Student: Which surface does this minibinder cover on its target, the bacterial DNA-binding protein HU-beta?

Target sequence: MNKAELVEAISTAADLPKVTAARVLDAFTASVTTALQQGNDVSLVGFGTFTVKERAAREGRNPQTGAAIQIAAAKLPGFKPGKGLKDALK

Starting binder: SLAEIVEEMEVSEENIKKFFQKLAKELRKKAGGDKVVIKIIDRLAGASKSAAIGAAKNPKLSPKEVKKEMKKHLRLIESVVDEMVEEKKKKQ

Computed backbone of the complex, before any changes:
Amino acid sequence: MNKAELVEAISTAADLPKVTAARVLDAFTASVTTALQQGNDVSLVGFGTFTVKERAAREGRNPQTGAAIQIAAAKLPGFKPGKGLKDALK
Amino acid sequence: SLAEIVEEMEVSEENIKKFFQKLAKELRKKAGGDKVVIKIIDRLAGASKSAAIGAAKNPKLSPKEVKKEMKKHLRLIESVVDEMVEEKKKKQ
Repeated sequence: MNKAELVEAISTAADLPKVTAARVLDAFTASVTTALQQGNDVSLVGFGTFTVKERAAREGRNPQTGAAIQIAAAKLPGFKPGKGLKDALK
Repeated sequence: SLAEIVEEMEVSEENIKKFFQKLAKELRKKAGGDKVVIKIIDRLAGASKSAAIGAAKNPKLSPKEVKKEMKKHLRLIESVVDEMVEEKKKKQ
């Protein structure tokens, strides 16, 4: 399912025109992106939590050669499913 | 107005939570009992609350910059909700 197909599903489920459903979806994803950029999770009760971790730059080892390598700092987005979503998949 | 509340508030996690609770409550009144629209309002307000709390915790952002971000979220959510409500009226 791509974005256009999701917008159509939202349009049908909410009984809204596709252009309005797209605006809802875009507002939601933009808000989640901004929250994660600021280091804050987004919890959706009954569904799950969009998460972010910050990983500091560090030195590691090449497992084949043992040579030191530089591992860059990163922000790692994730998703922690909630009970309601897990139960719906049973 | 809700924009005036943001301008006059003291920036804190508690006050940001209270503001977005008030925003969601006021926008739900426009939904006319439409459960799907209400859920969309709650999800948008929740995501925007998290973004604003994140901004408030960022030591590089001043309280004025946090309020600016909160007003951006306010205008976005109001615009989207007004459009949803208007489209629902056309289908009555």

Tutor: It covers a helical face running from target Ala13 to Gln38, along with the neighbouring loop and strand out to target Leu44. The binder meets it mainly with its third and fourth helices. However plausible, all the structures and binding effects here are computed, not measured.

Student: The starting design is our baseline. V36L/L44A/L76E changes binder residues resting on target Ala14, on Ala27 and Phe28, and on Ala27, respectively. Does it weaken or strengthen the grip?

Tutor: It greatly weakens the predicted grip, leaving no reliable pose. Shortening binder Leu44 may leave a hydrophobic gap, while Glu76 could bring charge against a nonpolar surface.

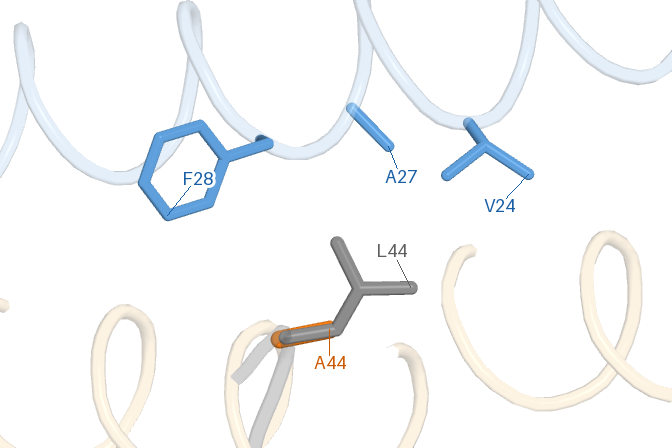
L44A laid onto the baseline pose near target Val24, Ala27 and Phe28, with the old side chain gray, the new one orange and target residues blue. Throughout, dashed lines are the polar contacts of just the one model drawn; some don't hold up in repeat predictions, and the text doesn't count them.

Student: In L44G/A51I/E87D, binder Leu44 changes along with Ala51, which sits against target Thr34 and Ala35, and Glu87, against target Pro17 and Thr20. What's the effect on binding?

Tutor: Strongly negative in the prediction, with no dependable placement. Glycine removes a side chain and tends to loosen helices, and isoleucine may be too bulky where alanine fits.

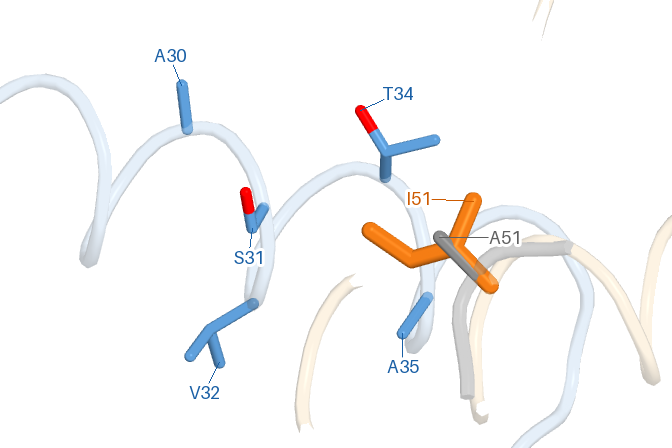
A51I superimposed on the baseline pose beside target Ser31, Thr34 and Ala35.

Student: Does binding rise after I40V/L44A/A55S? Binder Ile40 lies on target Val24, Leu44 covers target Ala27 and Phe28, and Ala55 grazes target Gln38.

Tutor: No, predicted binding falls sharply, and the pose is uncertain. Trimming two hydrophobic side chains a helical turn apart probably hollows out the central contact.

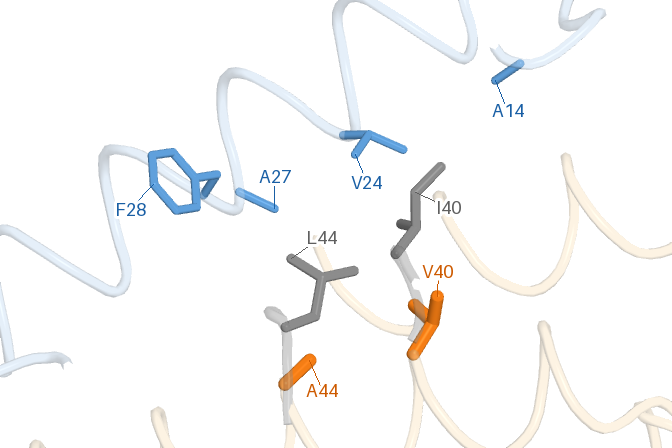
L44A and I40V with target Ala14, Val24, Ala27 and Phe28.

Student: What is expected of S50L/A55S/K88M? Besides Ala55, it changes binder Ser50, hydrogen-bonded to target Asn40 and Asp41, and Lys88, which bonds to the target's Ala14 backbone and touches its Leu16.

Tutor: Binding is likely much impaired relative to the baseline, and no trustworthy pose emerges. Leucine and methionine cannot reproduce those side-chain hydrogen bonds, which may hold both ends of the interface.

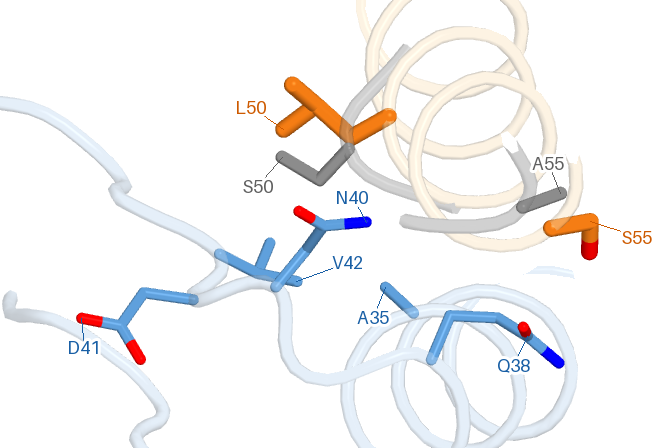
S50L and A55S near target Gln38, Asn40 and Asp41.

Student: Does V36A/R43K/L61A/E83Q loosen or tighten the hold? Binder Val36 touches target Ala14, Arg43 meets target Leu44 and the Val45 backbone, and Leu61 brushes target Gln38. Binder Glu83 hydrogen-bonds to target Thr20 and forms a salt bridge with target Arg23.

Tutor: It loosens the modelled hold severely, and the new contacts cannot be trusted. Glutamine lacks the charge for that salt bridge, a plausible cause, though the edits cannot be separated.

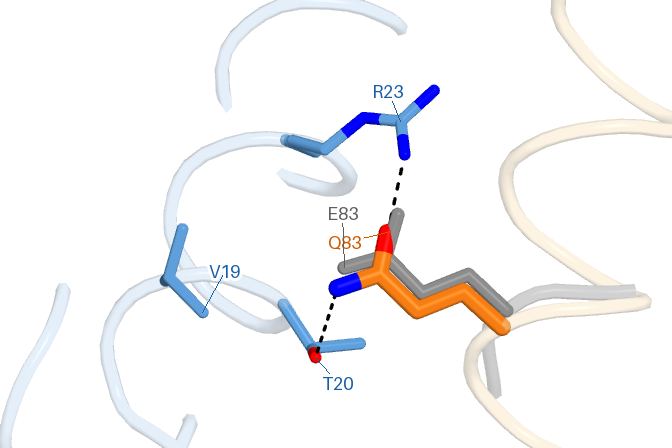
E83Q with target Val19, Thr20 and Arg23.

Student: How does A47W/A51Y/M84L affect binding? The binder's alanines face target Ser31, Thr34 and Ala35, while its Met84 touches target Leu16 and Val24.

Tutor: The computed effect is very negative, without a settled pose. The alanines probably let the helices approach closely, and aromatic rings would wedge them apart.

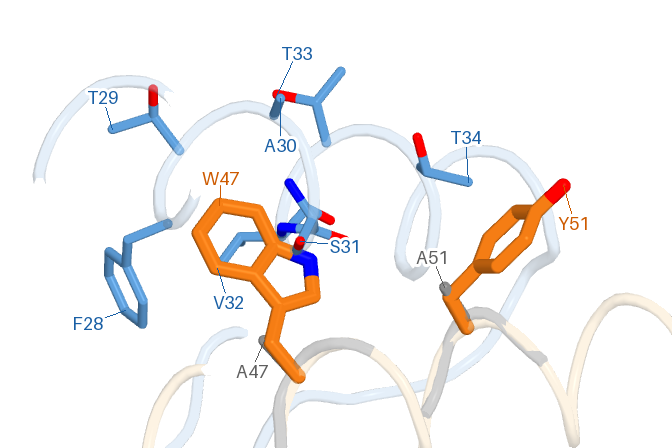
A51Y and A47W laid onto the baseline pose near target Phe28, Ser31 and Thr34.

Student: V36R/A47L/M84A replaces the binder's contacts with target Ala14, with Ser31, and with Leu16 and Val24. Does binding go up?

Tutor: No, it is predicted to drop steeply, with no convincing complex. Binder Leu47 may crowd the target helix, although the added charge or the lost methionine could also matter.

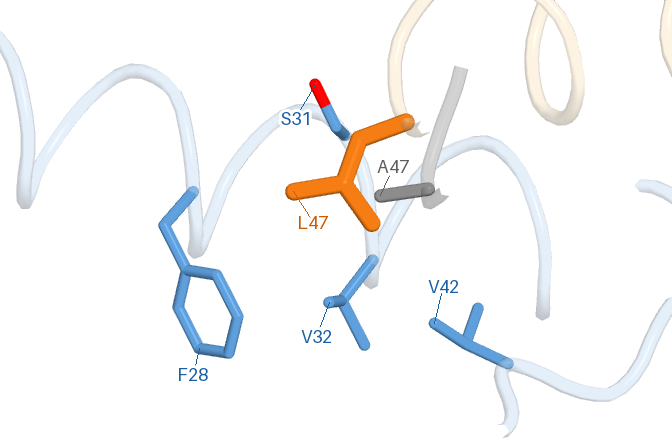
A47L among target Phe28, Ser31, Val32 and Val42.

Student: How should F19A/R43M/I53V/V80L compare with the baseline? Binder Phe19 has no steady target contact, Arg43 engages target Leu44 and Val45, Ile53 skims target Asn40, and Val80 rests on target Val24.

Tutor: Binding is likely improved, and this becomes the baseline. Binder Met43 trades arginine's contacts for target Phe28, and Leu80 now leans on target Arg23. Binder Ala19 stays clear and Val53 stays marginal, while packing is lost between binder Leu76 and target Ala27, and between binder Met84 and target Val24. Flexible, nonpolar methionine plausibly suits the aromatic ring, but its contribution is not isolated.

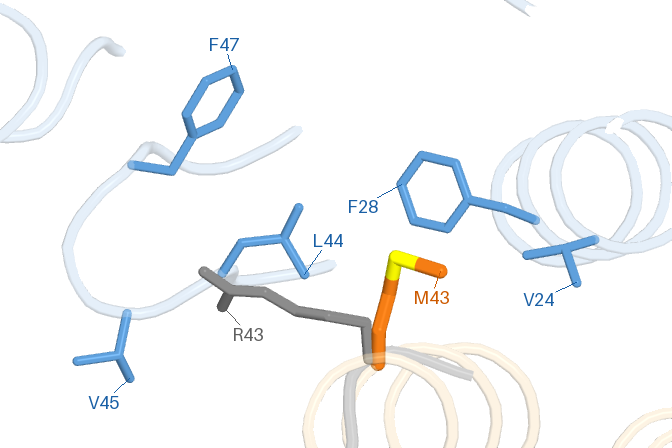
R43M with target Phe28, Leu44 and Val45.

Student: Is the grip weaker or stronger with S79K/L80W/K91R? Binder Ser79 hydrogen-bonds to target Arg23, Leu80 lies against that arginine, and Lys91 makes a salt bridge and hydrogen bond with target Asp15.

Tutor: Far weaker, as modelled, with no reliable placement. Binder Lys79 could repel target Arg23, and tryptophan may not fit beside it.

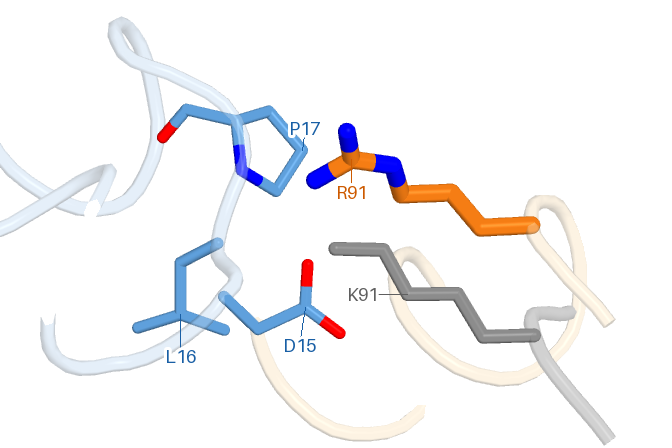
K91R near target Asp15, Leu16 and Pro17.

Student: What's the effect of M43R/S48V/N58I/L80F? Binder Met43 and Leu80 contact target Phe28 and Arg23 respectively, Ser48 grazes target Ser31, and Asn58 hydrogen-bonds to target Gln38.

Tutor: Strongly negative for predicted binding, and the pose is unresolved. Losing asparagine's hydrogen bond or adding a ring at binder position 80 may contribute, as may undoing the methionine contact.

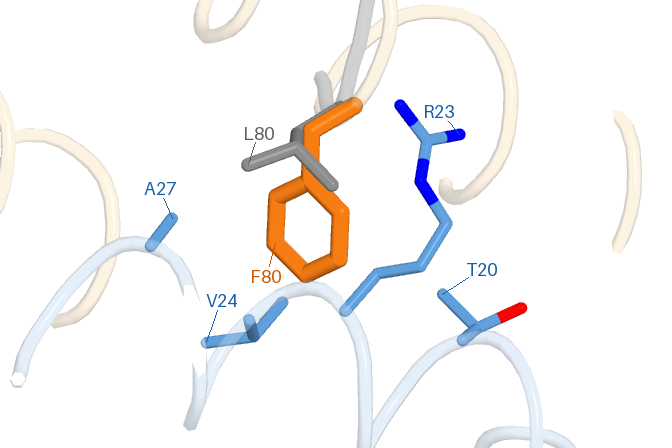
L80F overlaid on the baseline pose with target Thr20, Arg23, Val24 and Ala27.

Student: Binder Val36 touches target Ala14, Ser48 brushes target Ser31, and Glu87 rests on target Pro17. Does binding rise after V36S/S48A/E87A?

Tutor: Yes, predicted binding rises greatly, making this the baseline. Each new residue keeps the old contact. Binder Ala47 gains target Phe28, Lys88 takes over from Lys91 in bonding to the target's Asp15 backbone, and Ser79 loses its bond to target Arg23. The alanines may steady their helices, and removing glutamate may ease repulsion near target Asp15.

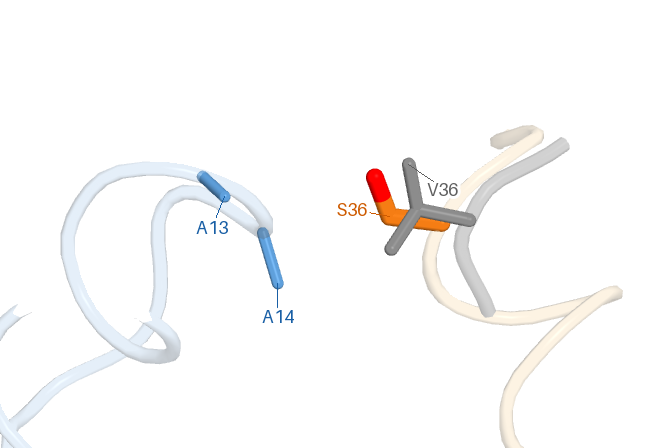
V36S beside target Ala13 and Ala14.

Student: What is the expected outcome of I40L/A51M/E83D? Binder Ile40 meets target Val24, Ala51 meets target Thr34 and Ala35, and Glu83 holds target Thr20 and Arg23.

Tutor: Binding is likely far poorer than the baseline's. Binder Leu40 only skims target Ala14, Leu16 and Val24, although binder Leu44 and Met84 pick up that valine. Binder Met51 keeps alanine's partners, while Asp83 retains only the salt bridge. Aspartate seems too short to reach target Thr20, and leucine may fit less snugly than isoleucine.

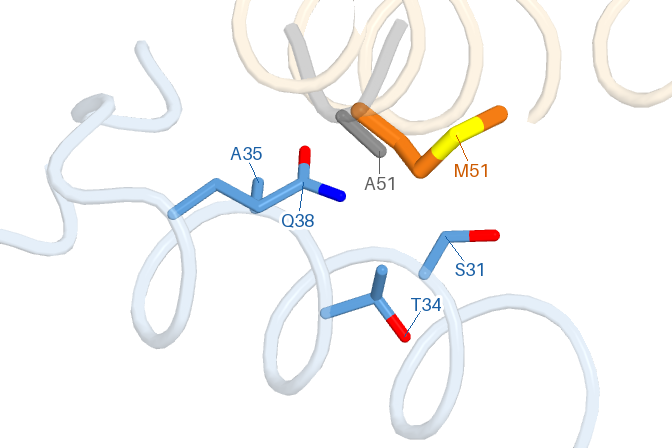
A51M with target Ser31, Thr34, Ala35 and Gln38.

Student: Does M43L/A45V/L74A/L76V weaken or strengthen the grip? Binder Met43 lies on target Phe28, Leu76 just reaches target Ala27, and Ala45 and Leu74 have no lasting target contact.

Tutor: Neither, the predicted grip is essentially unchanged, so the baseline stays. Binder Leu43 touches target Phe28 and Leu44, and binder Leu80 gains target Val24. The other edited positions add no contacts. Position 43 apparently accepts either hydrophobic side chain.

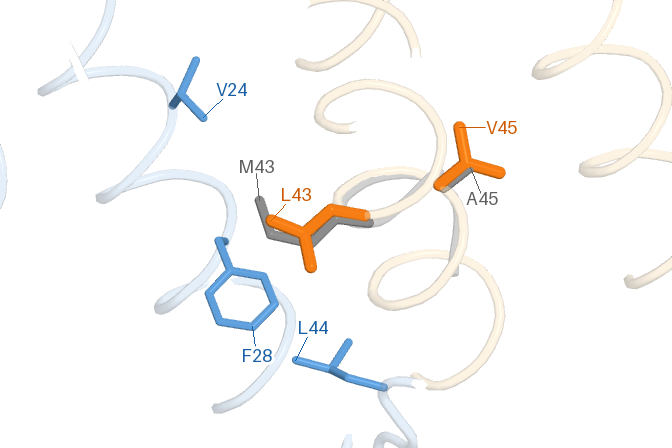
M43L and A45V with target Val24, Phe28 and Leu44.

Student: What does V53I/L61Y/E83R do to binding? Binder Val53 and Leu61 lightly touch target Asn40 and Gln38 respectively, and Glu83 pairs with target Thr20 and Arg23.

Tutor: The computed effect is heavily negative. Binder Tyr61 packs against target Gln38 and hydrogen-bonds to it, and Ile53 remains marginal. However, binder Arg83 loses target Thr20 and puts positive charge beside target Arg23, while binder Ala47 loses target Phe28. Exchanging attraction for repulsion probably outweighs the new bond.

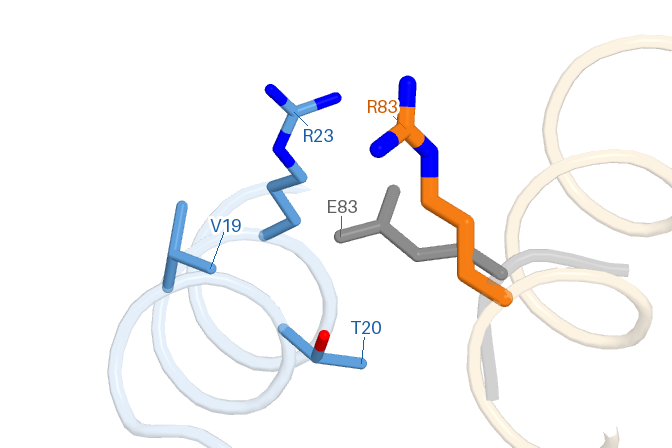
E83R near target Val19, Thr20 and Arg23.

Student: Does binding increase with E10V/E69L/L76T? Neither binder glutamate contacts the target steadily, and Leu76 grazes target Ala27.

Tutor: Yes, it rises in the prediction, and these edits join the baseline. Binder Val10 stays clear, Leu69 brushes target Thr34, and Thr76 still grazes target Ala27. Elsewhere, binder Ala55 gains target Gln38, Leu80 gains target Val24, and Ser79 bonds to target Arg23 again. The edited residues' own contacts don't explain the gain, so the binder may be seated a little differently.

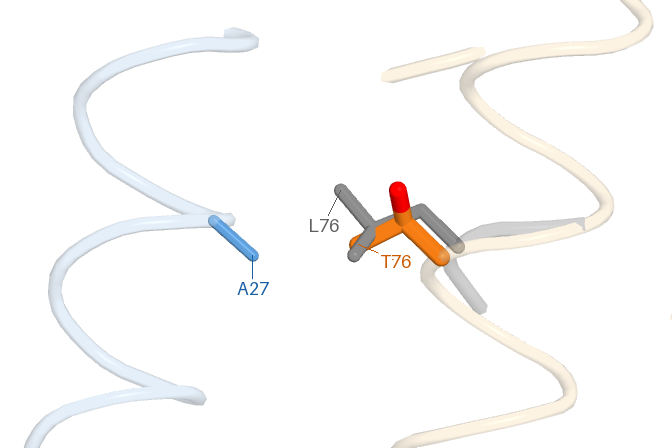
L76T beside target Ala27.

Student: What should we expect from L2F/A45V/L61M? Binder Leu2 and Ala45 lack steady target contacts, and Leu61 skims target Gln38.

Tutor: Binding is likely comparable, and the baseline is kept. Binder Met61 makes the same faint contact, Phe2 and Val45 stay clear, and Lys91 regains its bond to the target's Asp15 backbone. These edits are probably too peripheral to matter much.

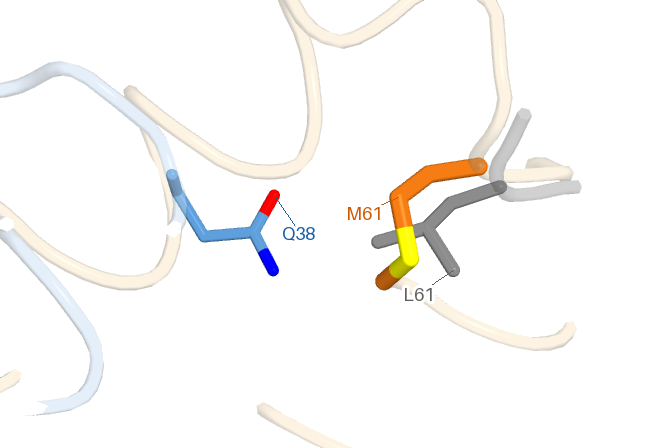
L61M beside target Gln38.

Student: M9I/A19F/K90A changes binder residues with no persistent target contact. Does the hold loosen or tighten?

Tutor: Neither, the modelled hold is about the same, and the baseline stands. The new residues also stay off the target. Restoring binder Phe19 at no evident cost suggests that F19A is not the main source of the earlier gain.

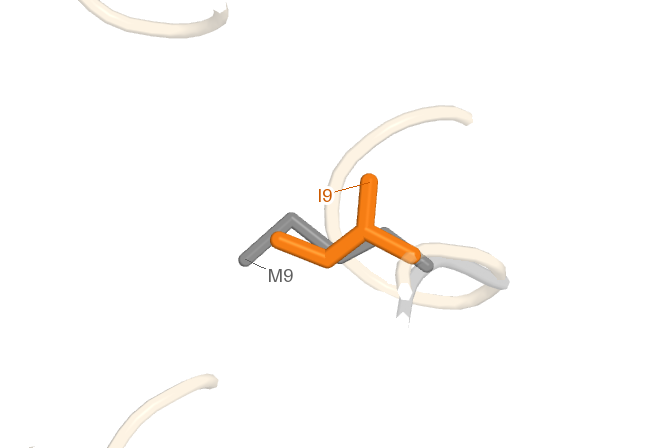
M9I, with no target residue near enough to be drawn.

Student: What's the effect of L44K/S50N/N58A/E83A? Binder Leu44 covers target Ala27 and Phe28, Ser50 bonds to target Asn40 and Asp41, Asn58 to target Gln38, and Glu83 to target Thr20 and Arg23.

Tutor: Strongly negative in the prediction, with no credible pose. Lysine probably brings charge into the hydrophobic centre, while the alanines remove polar contacts on either side.

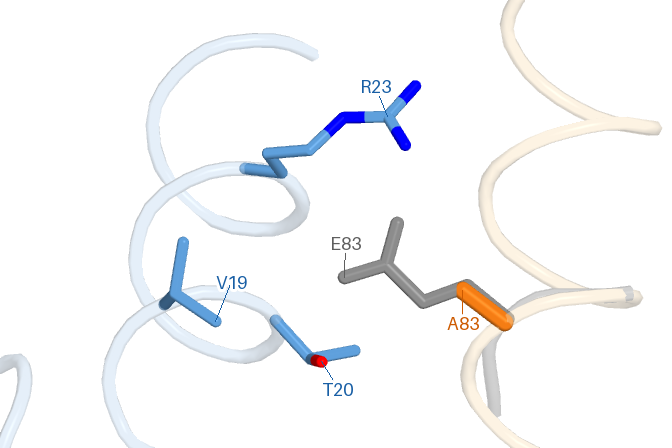
E83A laid onto the baseline pose near target Val19, Thr20 and Arg23.

Student: Which design comes out best overall?

Tutor: The one carrying F19A/R43M/I53V/V80L, V36S/S48A/E87A and E10V/E69L/L76T. It is predicted to bind far better than the start, with a confidently modelled interface.

Final sequence: SLAEIVEEMVVSEENIKKAFQKLAKELRKKAGGDKSVIKIIDMLAGAAKSAAVGAAKNPKLSPKEVKKLMKKHLRTIESLVDEMVEAKKKKQ

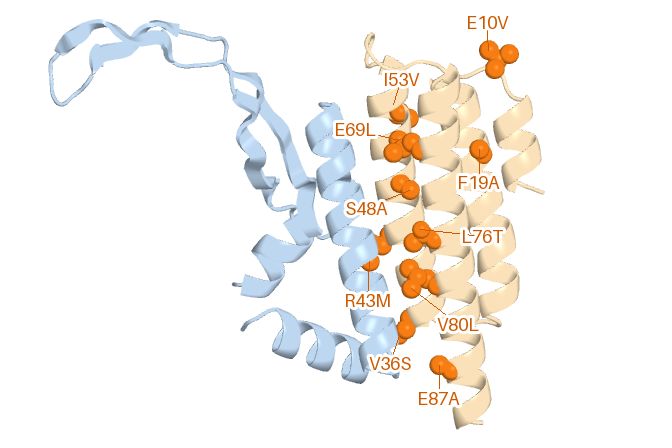
The whole final complex, with the target pale blue, the binder pale orange and side chains that differ from the start as orange spheres.

Student: So what does this target want from a binder?

Tutor: Since every trial combines edits, the preferences are inferred. The predictions favor a hydrophobic centre over target Val24, Ala27 and Phe28, built from binder Ile40, Leu44, methionine or leucine at 43, and Leu80. They also favor small side chains at binder positions 47 and 51, where alanine seems to let the helices meet closely.

Around that centre, they favor matched polar groups, especially binder Glu83, with the charge for target Arg23 and the reach for target Thr20. In the best design, binder Ser50 bonds to target Asn40 and Asp41, Asn58 to target Gln38, His73 to target Ser31, and Ser79 to target Arg23. Binder Lys88 and Lys91 engage the edge around target Asp15, and small residues suit binder positions 36, 48 and 87.

They disfavor designs that shrink or charge binder Leu44, enlarge Ala47 or Ala51, put an aromatic ring at 80, replace Ser50 or Asn58, or shorten Glu83 or change its charge.